# Sixteen-Residue Names, One Interface: Substitutions in a Nanobody Against an STAS Domain*The title line above is a slip. Please discard it; the document begins here.*

# Substitutions in a Nanobody Against an STAS Domain

The target is the STAS domain-containing protein from an Acidobacteriota bacterium.

Target sequence: MLLYNKYRKDGFDMAMMAAWLRVDGEHVVQDLQEAGGKLDTADGELVLDFSSVHRIDPSAVRAMETLAGAADEQSIKLVLRGVNVEIYKVLKLVKLARRFSFLT

Starting nanobody, numbered sequentially along the chain: QVQLVESGGGLVQAGGSLRLSCAASGSISSIDMWGWYRQAPGKQREVVATSASGRSPDYADSVKGRFTISRDNDKNTVDLQMNNLKPEDTADYYCRALVSVSRTYAESYWGQGTQVTVSS

Every structure and every outcome described here is computed, not measured, so each effect on binding should be read as a prediction from modelled structures.

## Trial 1: Gly35Ser/Leu98Arg/Ser102Asp/Ala106Pro

The first trial makes four substitutions in the starting nanobody: Gly35Ser in CDR1, and Leu98Arg, Ser102Asp and Ala106Pro in CDR3. Predicted binding is greatly reduced, and the starting design remains the best design so far. Before the change, the binder's Leu98 packs against the target's Met17 and Trp20, while Ala106 packs on Trp20 and pairs with it backbone to backbone. Gly35 only grazes Met17, and Ser102 has no lasting contact. The variant has no dependable modelled placement, so its new contacts cannot be read. One likely contributor is Arg98, which brings a charge to a largely nonpolar patch, but the four changes are not separated.

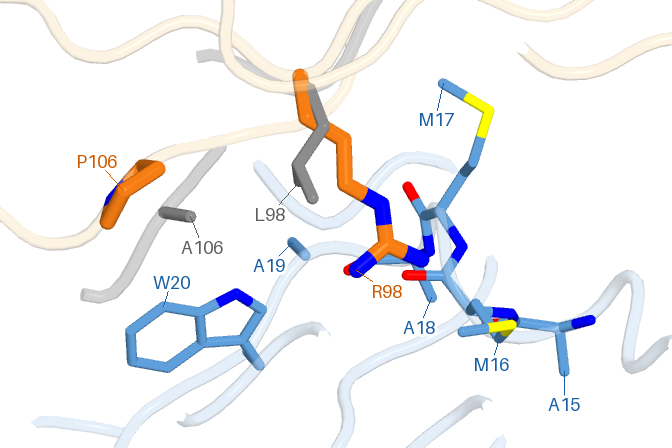
Leu98Arg and Ala106Pro, laid onto the earlier design's pose, near the target's Met16, Met17 and Trp20, with the old side chains in gray, the new ones in orange and the target's residues in blue. Dashes in these pictures mark polar contacts in a single prediction; only those that persist from model to model count as bonds in the text.

## Trial 2: Ala52Gly/Arg55Gly/Thr104Arg/Ser108Gly

This trial combines Ala52Gly and Arg55Gly in CDR2 with Thr104Arg and Ser108Gly in CDR3. By the score, the variant is far inferior to the best design so far, which stays in place. Arg104 keeps the backbone pairing with the target's Arg22 and adds salt bridges to Asp31 and Glu34. At the other end of the loop, Ser108 had bonded through its side chain to the backbone of Met17 and packed on Ala18 and Ala19; Gly108 merely grazes Ala19. Positions 52 and 55 contribute little before or after. The binder also shifts on the target. Glycine has no side chain with which to replace serine's hydrogen bond, which may be part of the loss.

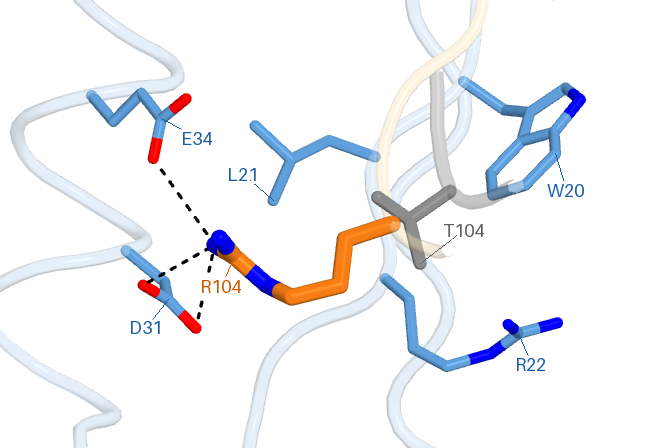
Thr104Arg beside the target's Arg22, Asp31 and Glu34.

## Trial 3: Met33Ala/Ser100Gln/Arg103Ser/Thr104Arg

Here Met33Ala in CDR1 joins three CDR3 substitutions: Ser100Gln, Arg103Ser and Thr104Arg. Predicted binding is improved, and all four are carried forward. Ala33 still packs on the target's Met17 but gives up Tyr4. Gln100 now packs on Trp20, where Ser100 had no lasting contact, and the backbone of Ser103 hydrogen-bonds to Arg22. Arg104 keeps its backbone pairing with Arg22, reaches that residue's backbone with its side chain too, and forms salt bridges with Asp31 and Glu34. Ser108 loses its packing on Ala19. The attraction between Arg104 and two acidic residues plausibly helps, though the gain belongs to the group.

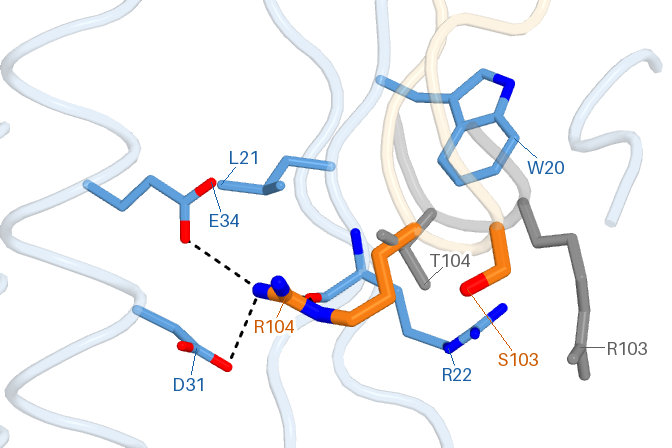
Thr104Arg and Arg103Ser beside the target's Arg22, Asp31 and Glu34.

## Trial 4: Arg104Ile

A single substitution, Arg104Ile, tests the middle of CDR3. It brings a predicted loss of moderate size, so Arg104 is retained. Ile104 still pairs with the target's Arg22 through the backbone and still packs on it. What disappears is the side chain's hydrogen bond to the backbone of Arg22, along with the salt bridges to Asp31 and Glu34. Because nothing else changes, the loss can be assigned to this position. Isoleucine's nonpolar side chain probably suits these polar and charged neighbours poorly.

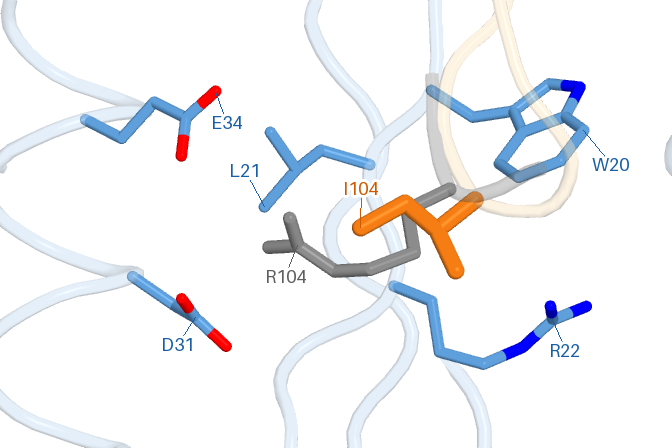
Arg104Ile beside the target's Arg22, Asp31 and Glu34.

## Trial 5: Arg104Gln

The same position now receives glutamine, again alone. Predicted binding is essentially unchanged, and the best design so far keeps Arg104. Gln104 preserves the backbone pairing with the target's Arg22, the side-chain hydrogen bond to that residue's backbone, and the packing. It exchanges the two salt bridges for one hydrogen bond to Asp31, while the binder's Val47 gains packing on Met14. The inference is that a long polar side chain can serve here even without a positive charge.

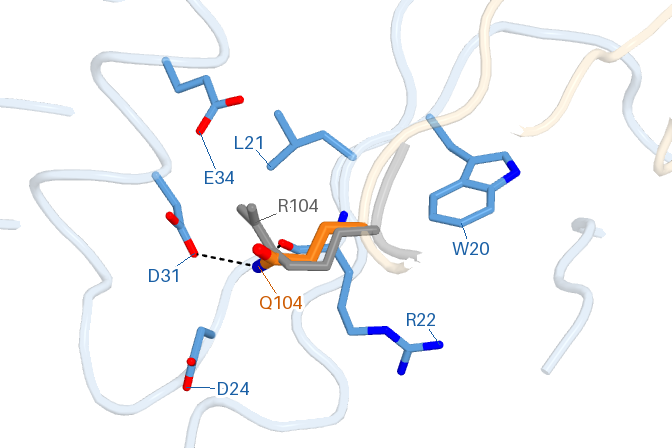
Arg104Gln beside the target's Arg22, Asp31 and Glu34.

## Trial 6: Gln100Ala/Arg104Ser/Tyr105Phe/Ser108Tyr

Four CDR3 substitutions are made together: Gln100Ala, Arg104Ser, Tyr105Phe and Ser108Tyr. The result is a large predicted loss, and none is kept. Ala100 only skims the target's Trp20. Ser104 retains the backbone pairing with Arg22 but none of arginine's side-chain contacts. Phe105 still packs on Leu21 and Lys38 without the hydrogen bond to Thr41. Tyr108 keeps its bond to the backbone of Met17 and packs on Met16 and Asp43. The pose shifts: Arg96 moves its packing from Met17 to Asp43, and Trp110 loses its hydrogen bond to Asp43. Serine's short, neutral side chain is a poor stand-in for arginine, a possible factor among several.

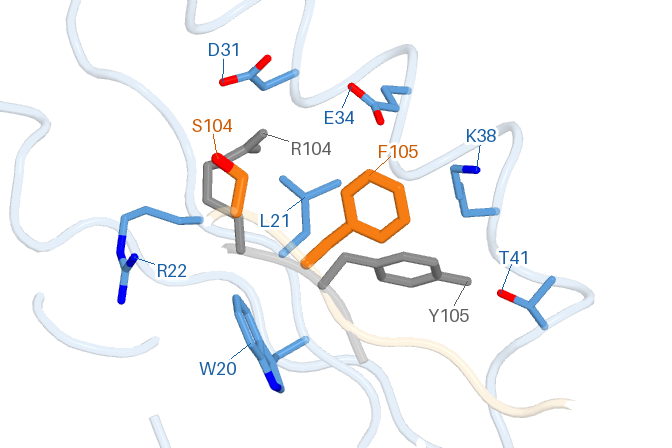
Arg104Ser and Tyr105Phe beside the target's Arg22, Asp31, Lys38 and Thr41.

## Trial 7: Ala33Met/Arg55Gly/Gln100Thr/Ala106Ser

This trial alters all three CDRs, with Ala33Met, Arg55Gly, Gln100Thr and Ala106Ser. The variant is far inferior by the score, and the best design so far stands. Met33 still packs on the target's Met17, and Gly55 loses only a light touch on Tyr4 and Asn5. Thr100 barely reaches Trp20. Ser106 keeps its predecessor's contacts with Trp20 and adds side-chain hydrogen bonds to it. Even so, the pose shifts, Arg104 loses its side-chain bond to the backbone of Arg22 and its packing there, and Tyr105 loses its bond to Thr41. Threonine is shorter than glutamine, which may explain the weaker contact at position 100, but not necessarily the whole result.

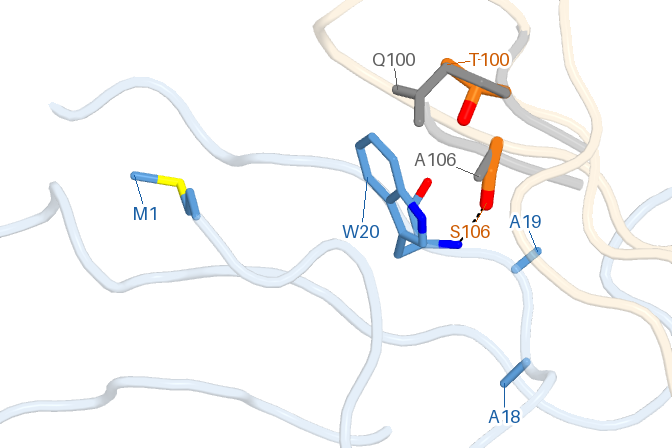
Ala106Ser and Gln100Thr beside the target's Ala18, Ala19 and Trp20.

## Trial 8: Ala33Met/Gln100Leu/Ser103Arg/Tyr105Phe

Ala33Met is tried again, now with Gln100Leu, Ser103Arg and Tyr105Phe. Taken together, they leave predicted binding about level, and the best design so far is not replaced. Met33 packs on the target's Ala15 as well as Met17. Leu100 packs on Trp20 as Gln100 did. Arg103 loses the backbone hydrogen bond to Arg22, and Phe105 loses the one to Thr41 while still packing on Leu21 and Lys38. Leucine's nonpolar side chain is a reasonable partner for tryptophan, which may help to offset the lost bonds.

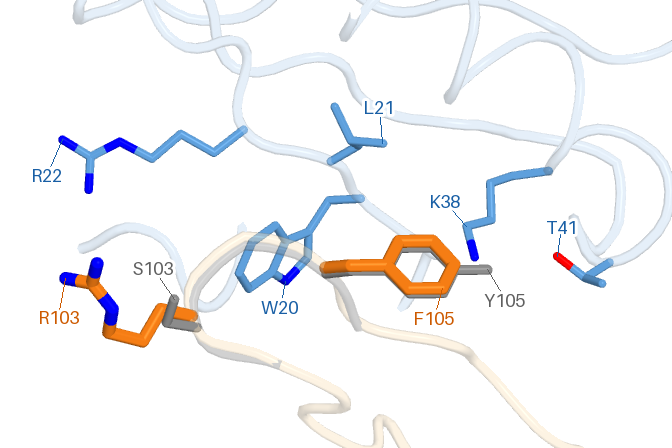
Tyr105Phe and Ser103Arg beside the target's Arg22, Lys38 and Thr41.

## Trial 9: Ala33Trp/Gly35Met/Arg55Trp/Tyr105Gln

Three larger or more hydrophobic residues enter through Ala33Trp, Gly35Met and Arg55Trp, alongside Tyr105Gln. Predicted binding falls sharply, and all four are dropped. In the best design so far, Ala33 packs on the target's Met17, Gly35 lightly touches it, and Arg55 skims Tyr4 and Asn5. Tyr105 packs on Leu21 and Lys38 and bonds to Thr41. The variant cannot be placed reliably, so the fate of these contacts is unknown. Crowding by the much larger Trp33 is one possible cause, but the combination hides each substitution's share.

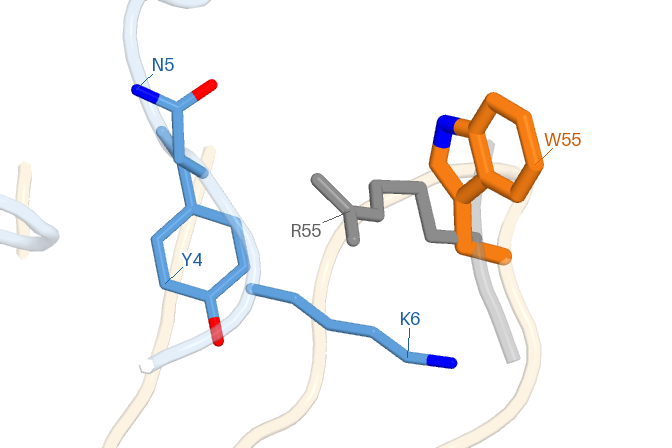
Arg55Trp, laid onto the earlier design's pose, near the target's Tyr4, Asn5 and Lys6.

## Trial 10: Ser29Arg/Arg55Gly/Val101Leu/Ser108Asn

The substitutions are Ser29Arg, Arg55Gly, Val101Leu and Ser108Asn. This variant is superior by the score, and all four are carried forward. Asn108 keeps the side-chain hydrogen bond to the backbone of the target's Met17 but loses serine's packing on Ala18. Arg29 and Leu101 make no lasting contact, and Gly55 gives up its predecessor's slight one. Gains appear elsewhere: Asp32 bonds to Trp20, Thr50 packs on Phe12, and Ala52 packs on Met16. Asparagine, like serine, is polar, which fits the preserved bond; the contacts do not show which substitution brings the improvement.

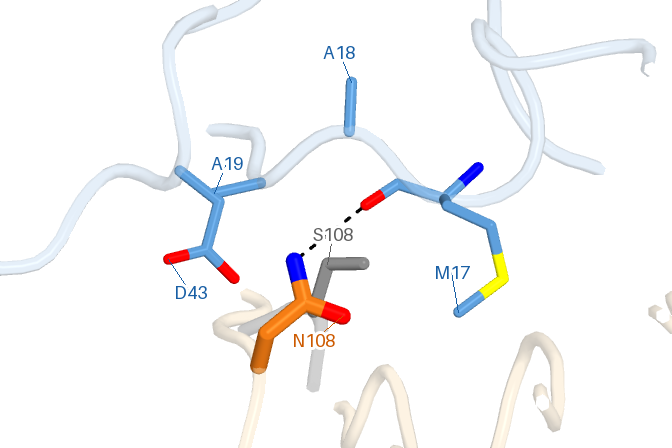
Ser108Asn beside the target's Met17, Ala18, Ala19 and Asp43.

## Trial 11: Gln100Leu/Ser103Arg/Ala106Ser/Asn108Gly

Four CDR3 positions change: Gln100Leu, Ser103Arg, Ala106Ser and Asn108Gly. A large predicted loss follows, leaving the best design so far as it was. Leu100 still packs on the target's Trp20, and Arg103 touches it only lightly. Ser106 adds a hydrogen bond to Trp20. Gly108, however, loses the bond to the backbone of Met17 and just brushes Ala19. Also gone are Asp32's bond to Trp20, Ala52's packing on Met16 and Leu98's packing on Ala18. Glycine's missing side chain accounts for the lost bond at 108, though perhaps not for the full loss.

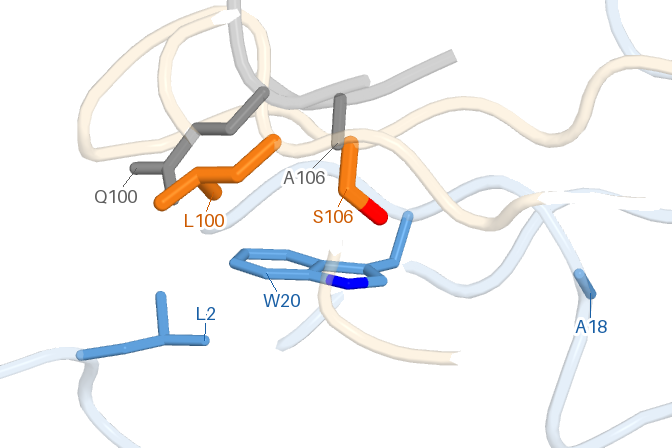
Ala106Ser and Gln100Leu beside the target's Leu2, Ala18 and Trp20.

## Trial 12: Trp34Leu/Ala52Gln/Gln100Tyr/Ala106Phe

Trp34Leu, Ala52Gln, Gln100Tyr and Ala106Phe are introduced together. The variant ranks far below the best design so far, and none is adopted. Beforehand, Trp34 grazes the target's Met17, Ala52 packs on Met16, and Gln100 packs on Trp20. Ala106 both packs on Trp20 and pairs with its backbone. No trustworthy pose emerges for the variant, so no replacement contacts can be described. Phe106 is much bulkier than alanine and may not fit so close to the target, but this remains an inference from a group of four.

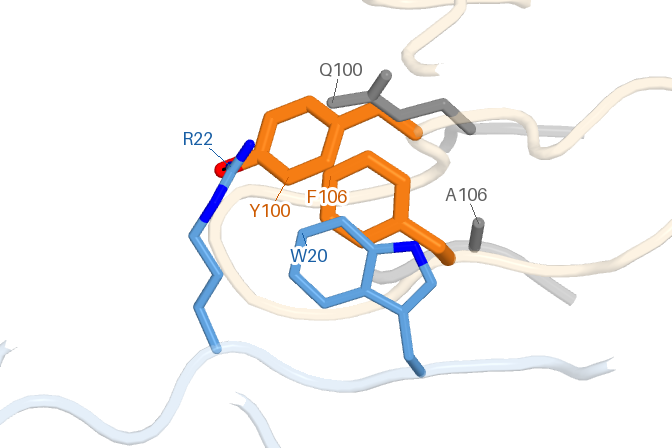
Ala106Phe and Gln100Tyr beside the target's Trp20 and Arg22.

## Trial 13: Trp34Phe/Tyr105Phe/Ala106Ser/Asn108Gly

This set consists of Trp34Phe, Tyr105Phe, Ala106Ser and Asn108Gly. Predicted binding is again much reduced, and the best design so far is unchanged. Phe34 touches the target's Met17 as lightly as Trp34 did, and Phe105 keeps the packing on Leu21 and Lys38. Ser106 gains side-chain hydrogen bonds to Trp20. Gly108 loses the bond to the backbone of Met17. As the pose shifts, Glu107 packs on Thr41, but Val47 and Thr50 leave Phe12, and Ala52 leaves Met16. The absence of a side chain at 108 may contribute; the extra bonds at 106 evidently do not compensate.

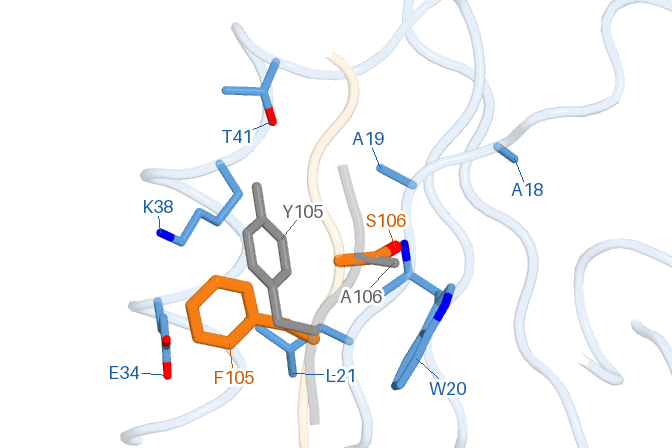
Tyr105Phe and Ala106Ser beside the target's Trp20, Leu21, Lys38 and Thr41.

## Trial 14: Leu98Phe

Leu98Phe is tested alone. It causes a large predicted loss, so Leu98 stays. Locally, nothing seems amiss: Phe98 keeps leucine's packing on the target's Met17 and Ala18 and adds Trp20, which Tyr105 also begins to pack against. Yet the pose shifts, and Asp32's bond to Trp20, Ala52's packing on Met16 and Asp58's packing on Phe12 all vanish. The larger aromatic ring probably does not fit without moving the binder, so contact gained at one position is paid for at others.

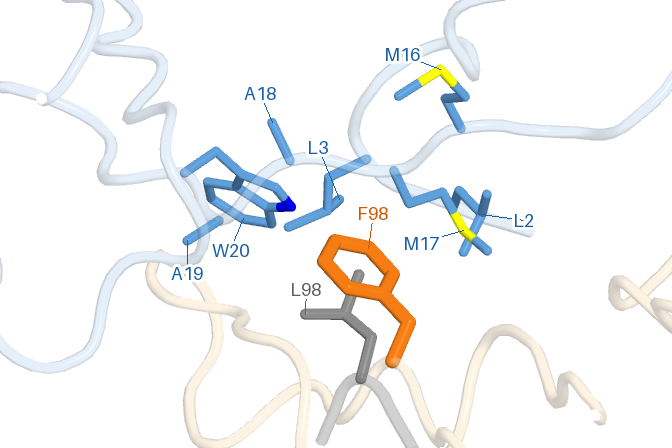
Leu98Phe beside the target's Met16, Met17, Ala18 and Trp20.

## Trial 15: Glu107Thr

Another single substitution, Glu107Thr, lies near the end of CDR3. Predicted binding is improved, and Thr107 is carried forward. Glu107 hydrogen-bonds to the target's Thr41; Thr107 instead bonds through its side chain to the backbone of Thr41. The gain can be assigned to this position, but one bond replacing another does not fully explain it. Threonine's smaller, uncharged side chain may simply suit the site better.

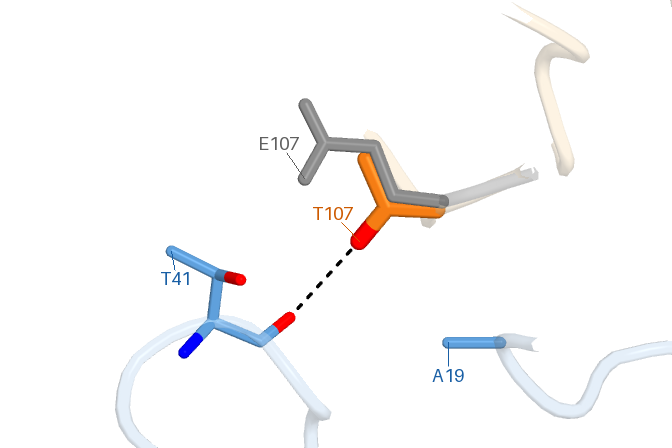
Glu107Thr beside the target's Ala19 and Thr41.

## Trial 16: Ser30Asp/Asp58Gly/Arg96Lys/Thr107Val

The substitutions are Ser30Asp, Asp58Gly, Arg96Lys and Thr107Val. Together they are far inferior by the score, and the best design so far is kept. Asp30 makes no lasting contact, and Gly58 only grazes the target's Phe12, on which Asp58 had packed. Lys96 maintains the salt bridge with Asp43 and the packing on Met17. Val107 packs on Thr41 but loses the hydrogen bond to its backbone, as expected of a nonpolar side chain. Arg104 also loses its side-chain bond to the backbone of Arg22 and its packing there, and Tyr105 its bond to Thr41.

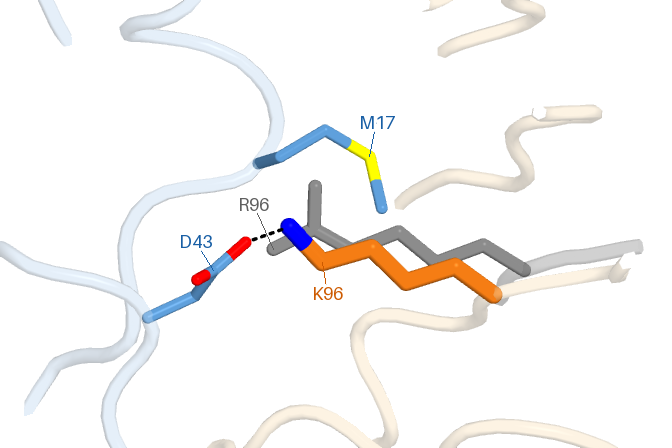
Arg96Lys beside the target's Met17 and Asp43.

## The best design overall

The best design overall is the one reached in Trial 15, with a large predicted gain over the starting nanobody.

Final nanobody sequence: QVQLVESGGGLVQAGGSLRLSCAASGSIRSIDAWGWYRQAPGKQREVVATSASGGSPDYADSVKGRFTISRDNDKNTVDLQMNNLKPEDTADYYCRALVQLSSRYATNYWGQGTQVTVSS

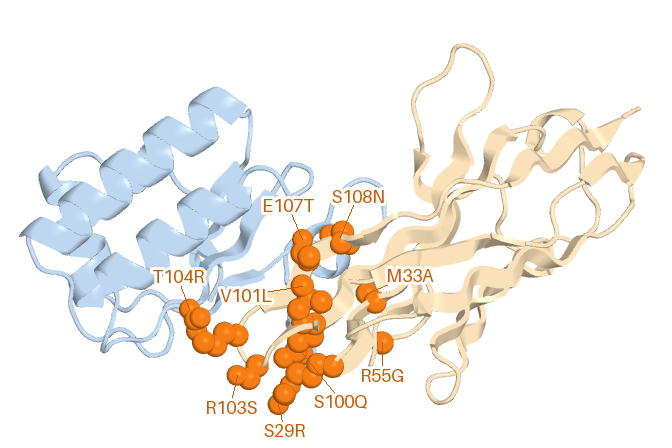
The whole final complex, with the target in pale blue, the binder in pale orange, and the side chains that differ from the start as orange spheres.

## What this target wants from a binder

The predictions favor a CDR3 that runs along the target's Met17 to Arg22, with each side chain matched to its neighbour. The clearest evidence comes from single substitutions. At 104, a long polar side chain is favored: arginine and glutamine score alike, while isoleucine is worse. Arginine alone does not guarantee success, since it also appears in a losing combination. At 98, leucine is favored over the bulkier phenylalanine. At 107, threonine is favored over glutamate.

Elsewhere the evidence comes from combinations and is less certain. Position 108 seems to want a small polar side chain, serine or asparagine, that bonds to the backbone of Met17; glycine loses that bond each time and appears only in losing sets. Position 106 seems best left as alanine, since proline, phenylalanine and serine all appear only in losing sets, serine despite its added bonds. At 100, glutamine or leucine can pack on Trp20, though leucine appears in both a neutral and a losing set. At 105, an aromatic ring packs on Leu21 and Lys38, and phenylalanine can be tolerated in some settings.

Around this core, the final design places Ala33 on Met17, Ala52 on Met16, and Val47 and Thr50 on Phe12, while Arg96 pairs with Asp43. The predictions advise against a charge at 98, against bulk at 98 and probably 106, and against judging a substitution by its local contacts alone: several variants gain a contact where they change and lose more across the interface.